Mutating a minibinder against an archaeal protein adenylyltransferase

The target was a protein adenylyltransferase from Archaea, possibly a single domain of it: MKNLEKVEKILKKHKNYLRNKFYIEKIGVFGSYSKGTQKSKSDIDIFVEFYHPIGWKFFTLKEFLENILRMKVDLATKNSLRPQMKEDVLKDVIYV

Starting binder: MVKLLKIIKDDKNNKLIATFDKDGKEFELIFQKEDGKYNFVFAREKLGSSISAKDLRKGAEIALKEQ

The predicted pose of the binder on its target:
């Protein structure tokens, strides 16, 4: 499994592509990987903000991230977070 | 393996929420209706219980067929 530093390097390497192809303004890591409590089979929690709606490209983005990270990705946006979790998640995000 | 559990149509807000199960993991797909067509807006998954992009897309296809 990768640690946070390795995940951040991979995401940073693809940052321009993510911005141009998927309209990503901000991308970060939260959950177990941001806290260092991840297990070998843990999914990675990725938070994204877009500067334009991406609609159906959401599925393509999730697949792309899983491919470059070689991990299952829980992809979250402000709209996908349940209200009771939103504040806690946003406090924990480590942006790349 | 993706199984539709329910669809909720909120006609007042032009919104459709489809709930699915995949191997004991629930997820929701949310659509907004505009000009007679449903557009995908976001997926809601349980944290730590990732659903593959393929299965999410299959769910979206099923939900749109049911409209």

All structures and binding effects here are model predictions, and experiments might show otherwise.

The first variant was Ala43→Ile, in the binder's fourth strand, where alanine grazed the target's Phe58 and Ser80. Its predicted effect on binding was an impairment. No reliable pose emerged, so contacts could not explain the result, and the starting design remained the baseline.

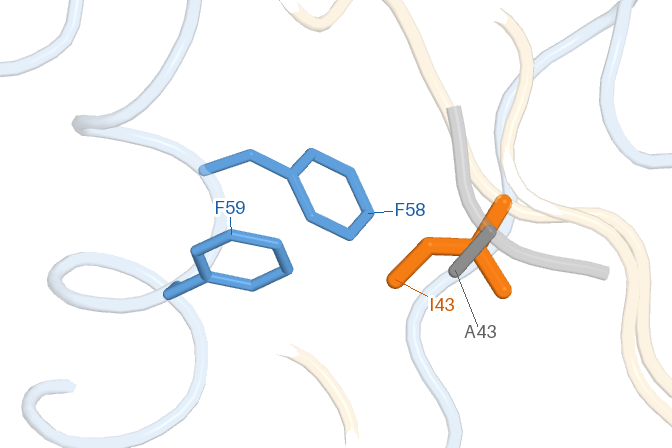
Ala43→Ile near target Phe58 and Phe59, with the old side chain gray, the new one orange and target residues blue. Here and below, any dashes link polar atoms that lie close in one sampled model; a bond that most other predictions lack is treated as absent in the text.

Next came Asp35→Asn + Ala43→Ile + Glu45→Tyr + Ala53→Thr. Loop residue Asp35 had no stable target contact, and Ala43 only a marginal role. Glu45, also in a loop, formed a salt bridge with target Lys62 but lay near the like-charged Asp74, while helical Ala53 packed on Lys62 and Glu63.

Given these mutations, the binder was predicted to bind better, and all four entered the baseline. Ile43 packed on target Phe58 and made a backbone hydrogen bond to Ser80. Tyr45 lay against Asp74 and hydrogen-bonded to the Leu75 backbone, Thr53 touched Glu63, and Asn35 stayed clear. Relief of charge repulsion and added nonpolar contact may have helped, though no single mutation could be credited.

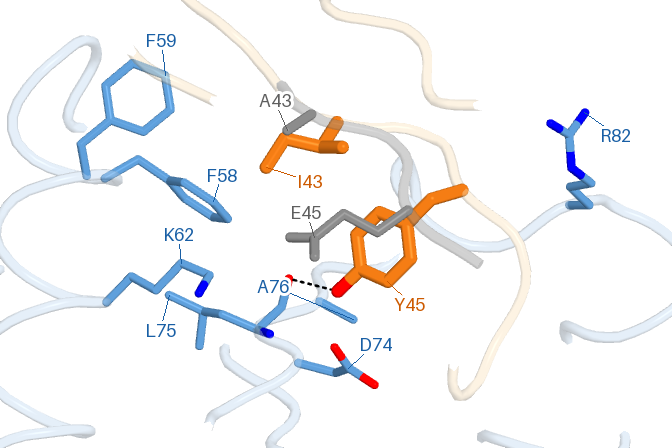
Glu45→Tyr and Ala43→Ile near target Phe58, Lys62, Asp74 and Leu75.

Leu56→Phe altered a binder helix residue that packed on target Phe59 and Lys62. With this mutation, affinity was expected to decrease. The complex could not be modelled with confidence; perhaps the rigid ring fitted the space less well than leucine.

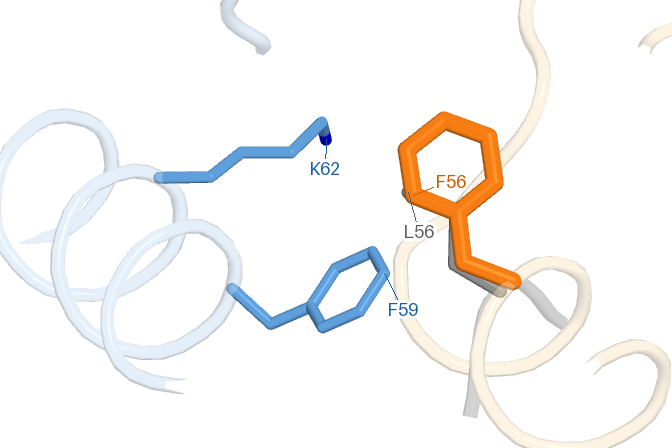
Leu56→Phe beside target Phe59 and Lys62.

Glu66→Ala removed a charge near the end of the binder's helix, where there was no lasting target contact. Predicted affinity afterwards was about unchanged, and the baseline stood. Alanine made no contact either, and the loss of a backbone hydrogen bond from binder Ile51 to target Lys62 apparently mattered little.

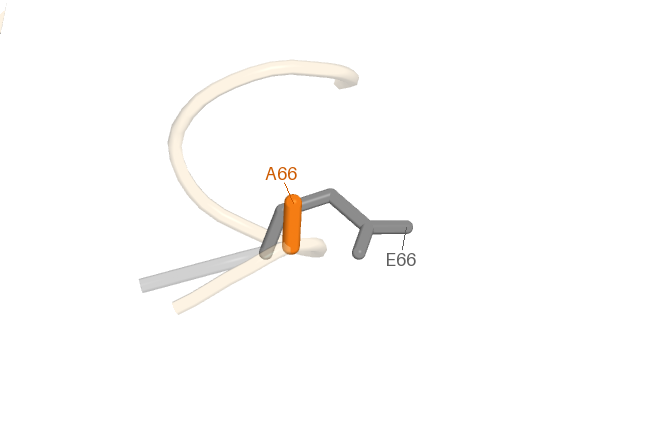
Glu66→Ala, with no target residue close enough to draw.

Phe20→Ala shrank a residue in the binder's second strand that had no steady contact with the target. The predicted effect was a large improvement in binding, and the variant became the baseline. Ala20 also stayed off the interface, but contacts shifted elsewhere. Binder Thr53 gained packing on target Phe59 and Lys62, and Gly48 regained a backbone hydrogen bond to Asp74, while Phe31, Phe40 and Ile43 gave up some contacts. Removing the ring may have let the binder's helix and sheet settle differently.

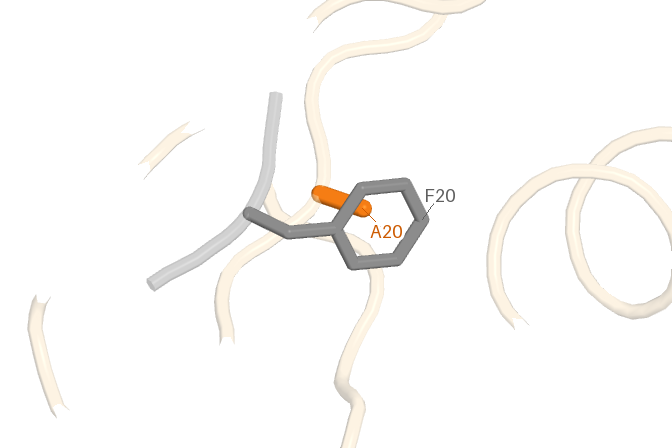
Phe20→Ala, with no target residue within drawing range.

Phe40→Tyr + Val41→Arg + Thr53→Ile + Leu56→Gln spanned the binder's fourth strand and helix. Phe40 covered target Gly55, Trp56 and Phe59, and Val41 brushed Gly55. Thr53 packed on Phe59, Lys62 and Glu63 and hydrogen-bonded to Lys62 and Glu66, while Leu56 rested on Phe59 and Lys62.

So altered, the binder was predicted to bind far worse, and it had no dependable pose. Polar groups at a hydrophobic patch and the loss of threonine's hydroxyl were both plausible causes.

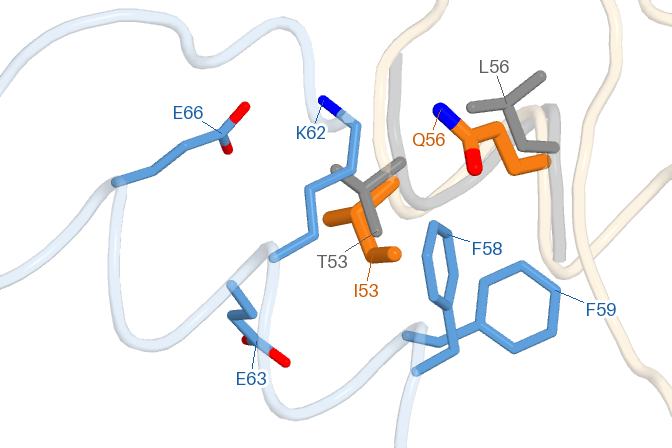
Thr53→Ile and Leu56→Gln near target Phe59, Lys62, Glu63 and Glu66.

Arg57→Ile replaced a binder helix residue that lay on target Phe59 and formed a salt bridge with Glu63. In this case, computed affinity fell sharply. Isoleucine still packed on Phe59, but the salt bridge was gone, as was binder Thr53's hydrogen bond to target Glu66. Arginine probably suited this spot because its long stem could cover a ring while its charged tip reached an acid.

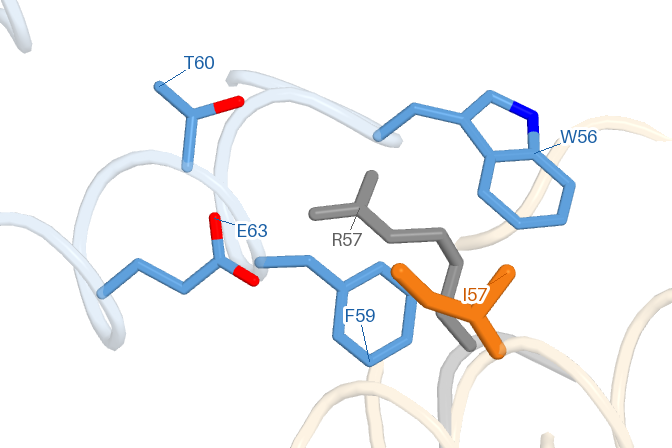
Arg57→Ile near target Trp56, Phe59 and Glu63.

In Arg44→His + Leu56→Trp, the binder's original strand arginine packed on target Ser80 and Arg82, and its leucine on Phe59 and Lys62. Modelled affinity after the pair was greatly reduced, with no trustworthy pose. Tryptophan may have repeated the poor fit suspected for phenylalanine at 56, although histidine could have contributed.

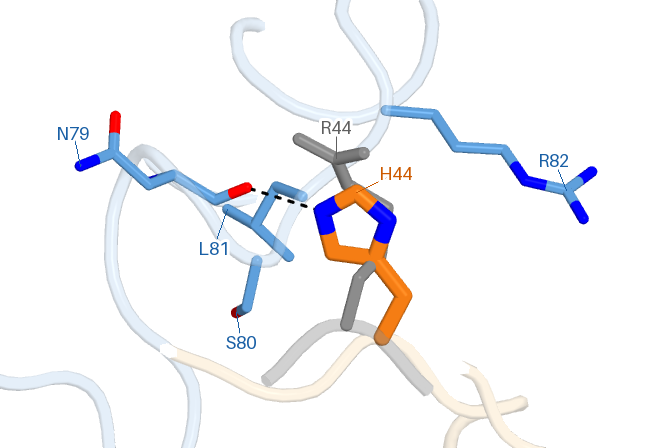
Arg44→His near target Asn79, Ser80, Leu81 and Arg82.

Glu28→Phe + Gln32→Leu changed two residues in the binder's third strand, neither in regular contact with the target. The pair was predicted to improve binding, and both were carried forward. The new side chains also stayed off the target, so contacts did not explain the gain. An effect on the binder's own fold was one possibility.

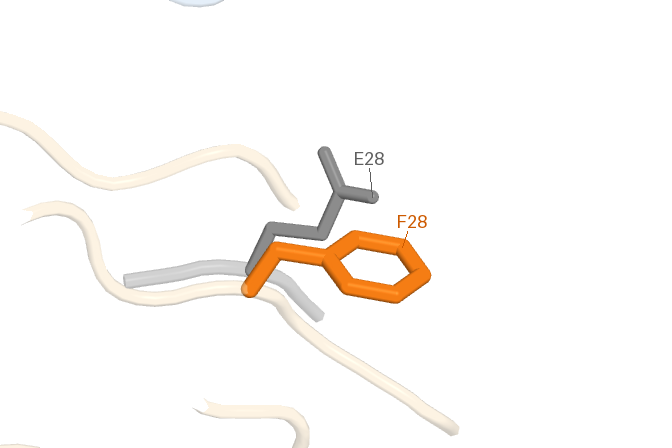
Glu28→Phe, with no target residue near enough to show.

Phe42→Tyr + Ile43→Met + Tyr45→Phe + Leu56→Val followed. Binder Phe42 packed on target Asn79, Ile43 on Phe58 and Phe59, and Leu56 on Phe59, while Tyr45 hydrogen-bonded to the Leu75 backbone. With this set, the binder was expected to bind much more weakly. No convincing pose was found. Although each swap was conservative, together they removed the hydroxyl at 45 and reshaped several packing residues, any of which might have mattered.

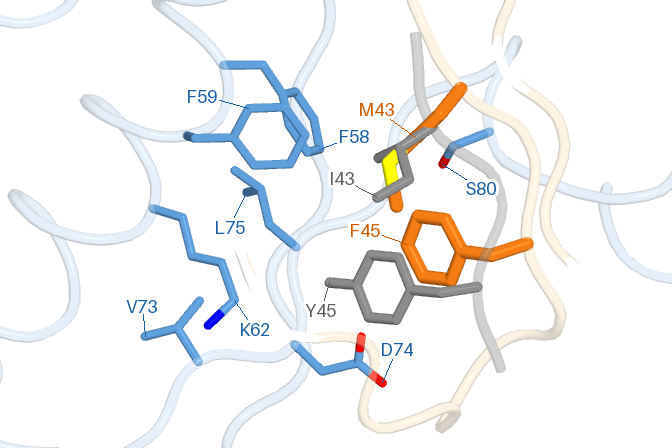
Tyr45→Phe and Ile43→Met near target Phe58, Phe59, Asp74 and Leu75.

Ser50→Gly trimmed a binder loop residue whose backbone hydrogen-bonded to target Lys72. With this change, predicted affinity increased, and the variant became the baseline. Gly50 kept the bond, which needed no side chain, and binder Tyr45 gained packing on target Phe58. Glycine's wider range of backbone angles may have eased the loop into place.

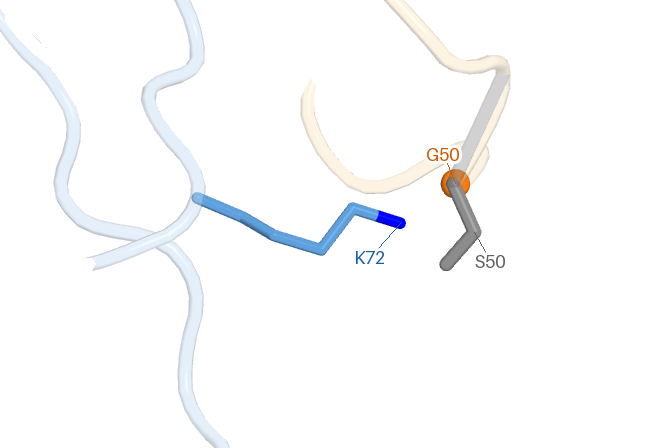
Ser50→Gly beside target Lys72.

Phe40→Ser altered the binder ring lying over target Gly55, Trp56 and Phe59. Predicted affinity afterwards was greatly reduced, and the pose became uncertain. A small, polar serine presumably could not cover this broad hydrophobic surface.

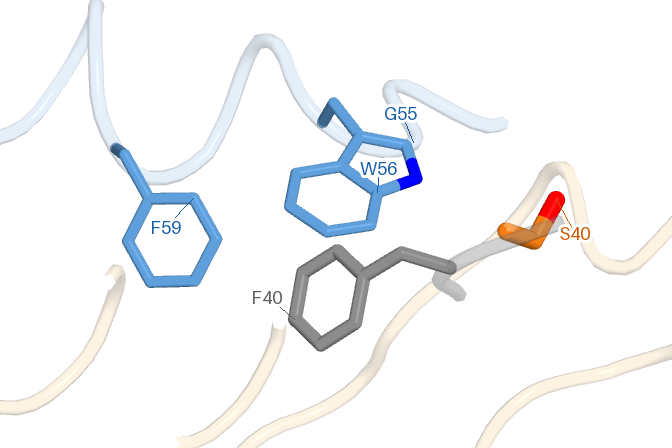
Phe40→Ser near target Gly55, Trp56 and Phe59.

Phe40→Tyr + Leu47→Phe changed that same ring and a binder loop leucine that packed on target Phe30, Asp74 and Ala76. The modelled effect was a severe impairment of binding, with no reliable pose. Either the added hydroxyl or the bulkier loop residue could have been responsible.

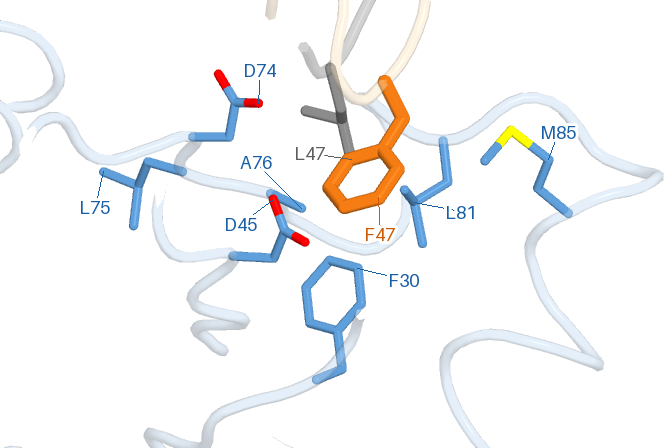
Leu47→Phe near target Phe30, Asp74, Ala76 and Met85.

Phe40→Tyr + Thr53→Lys paired the same ring change with replacement of the binder threonine that hydrogen-bonded to target Lys62 and Glu66. Given both, the binder was predicted to bind far worse, again without a credible pose. Lysine might have been repelled by Lys62, despite the acids nearby. Tyr40 was common to several variants with lower predicted affinity but was never tested alone.

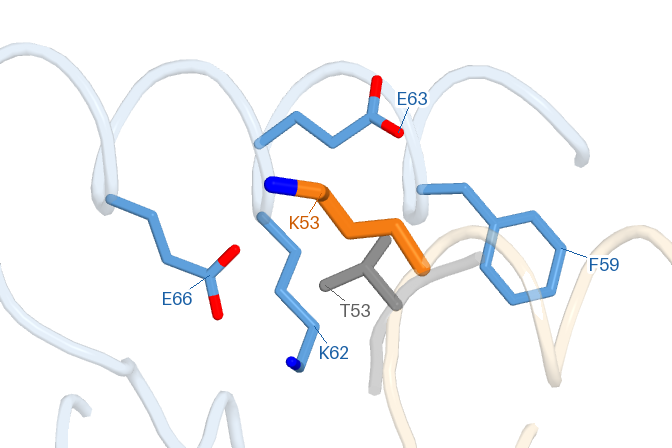
Thr53→Lys, laid onto the baseline's pose, near target Phe59, Lys62, Glu63 and Glu66.

Ile43→Ala restored the binder's original residue where isoleucine packed on target Phe58 and Phe59. On this reversion, computed affinity dropped steeply. Alanine reached only Phe58, and binder Tyr45 lost its contact with that ring. The larger side chain probably filled space against both target rings. Since isoleucine alone had lowered predicted binding in the starting design, its value evidently depended on the surrounding mutations.

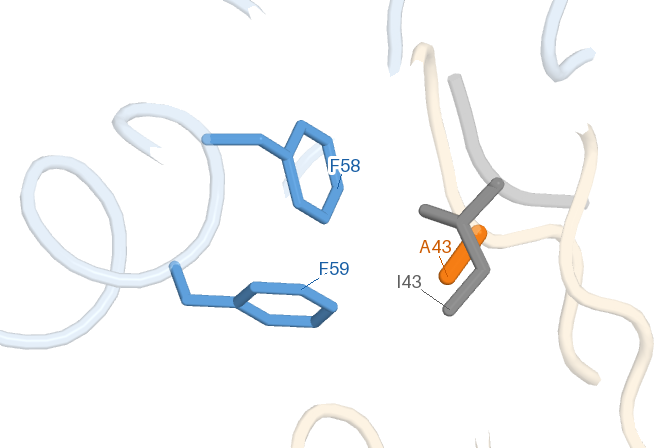
Ile43→Ala beside target Phe58 and Phe59.

Another variant combined Asn35→Asp + Phe40→Asn + Arg44→Ala + Ile51→Gln. Binder Asn35 had no stable target contact, and Phe40 covered the patch around Trp56. Arg44 packed on target Ser80 and hydrogen-bonded to the Asn79 backbone, while loop residue Ile51 skimmed Lys62. Expected affinity after these mutations was much reduced, and no pose was dependable. Losing the ring at 40 may have sufficed, as with serine, but its share was not isolated.

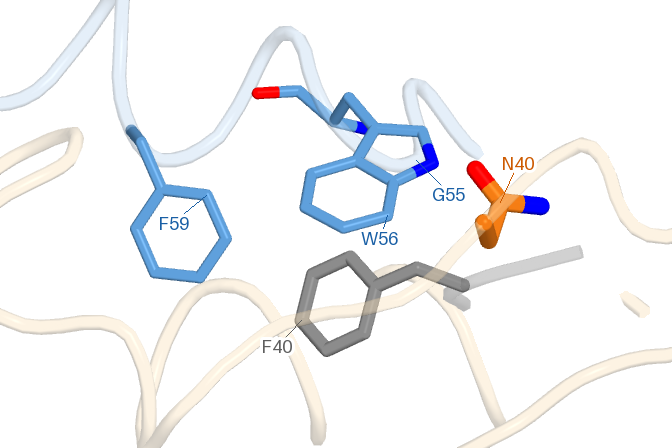
Phe40→Asn, laid onto the baseline's pose, near target Gly55, Trp56 and Phe59.

Phe31→Ile changed a residue in the binder's third strand that only just reached target Trp56. Its predicted effect was a large impairment of binding, and the pose was unresolved. So faint a contact hardly explained this; the ring may have supported the binder's own structure.

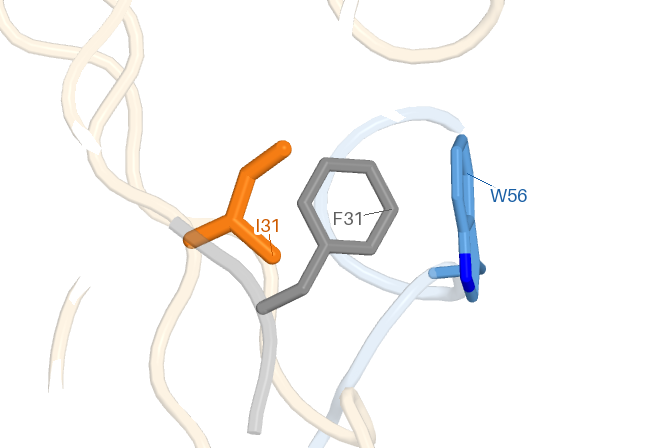
Phe31→Ile near target Trp56.

Leu47→Ala shortened the binder loop residue packed against target Phe30, Asp74 and Ala76. With alanine there, the binder was predicted to bind far worse. Ala47 touched only Asp74, and binder Tyr45 lost its packing on target Phe58. Leucine's reach to the nonpolar Phe30 and Ala76 probably anchored the loop.

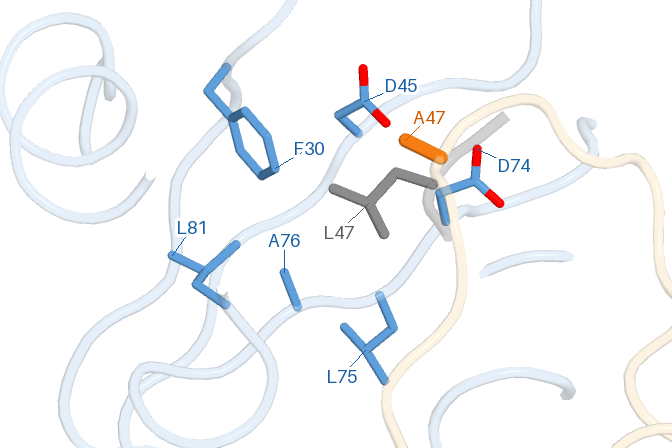
Leu47→Ala near target Phe30, Asp74 and Ala76.

The best design was therefore the baseline established by Ser50→Gly. It carried Phe20→Ala + Glu28→Phe + Gln32→Leu + Asp35→Asn + Ala43→Ile + Glu45→Tyr + Ser50→Gly + Ala53→Thr, had a confidently modelled interface, and was predicted to bind far better than the start.

Final binder: MVKLLKIIKDDKNNKLIATADKDGKEFFLIFLKENGKYNFVFIRYKLGSGISTKDLRKGAEIALKEQ

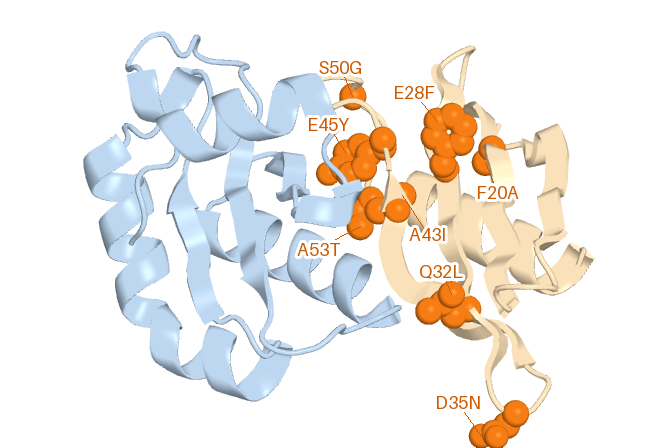
The final complex, with the target pale blue, the binder pale orange and side chains that differ from the start as orange spheres.

The predictions favored hydrophobic cover for the target's Trp56, Phe58 and Phe59, supplied by binder Phe40, Leu56 and, in the later background, Ile43. Beside that patch they favored Arg57 to pair with target Glu63, and the designs they preferred had Thr53 hydrogen-bonding to Lys62 and Glu66, though threonine was never tested alone. In the binder's loop, the preferred arrangement had Leu47 reaching target Phe30 and Ala76, Tyr45 bonding to the Leu75 backbone, and Gly48 and Gly50 making backbone bonds to Asp74 and Lys72.

The predictions disfavored a small polar residue at binder position 40, an aromatic ring at 56, shortening 43 or 47, and replacing Arg57 with a purely nonpolar residue. They also favored Ala20, Phe31 and the pair Phe28 and Leu32, all of which made little or no contact with the target and may have helped by shaping the binder itself.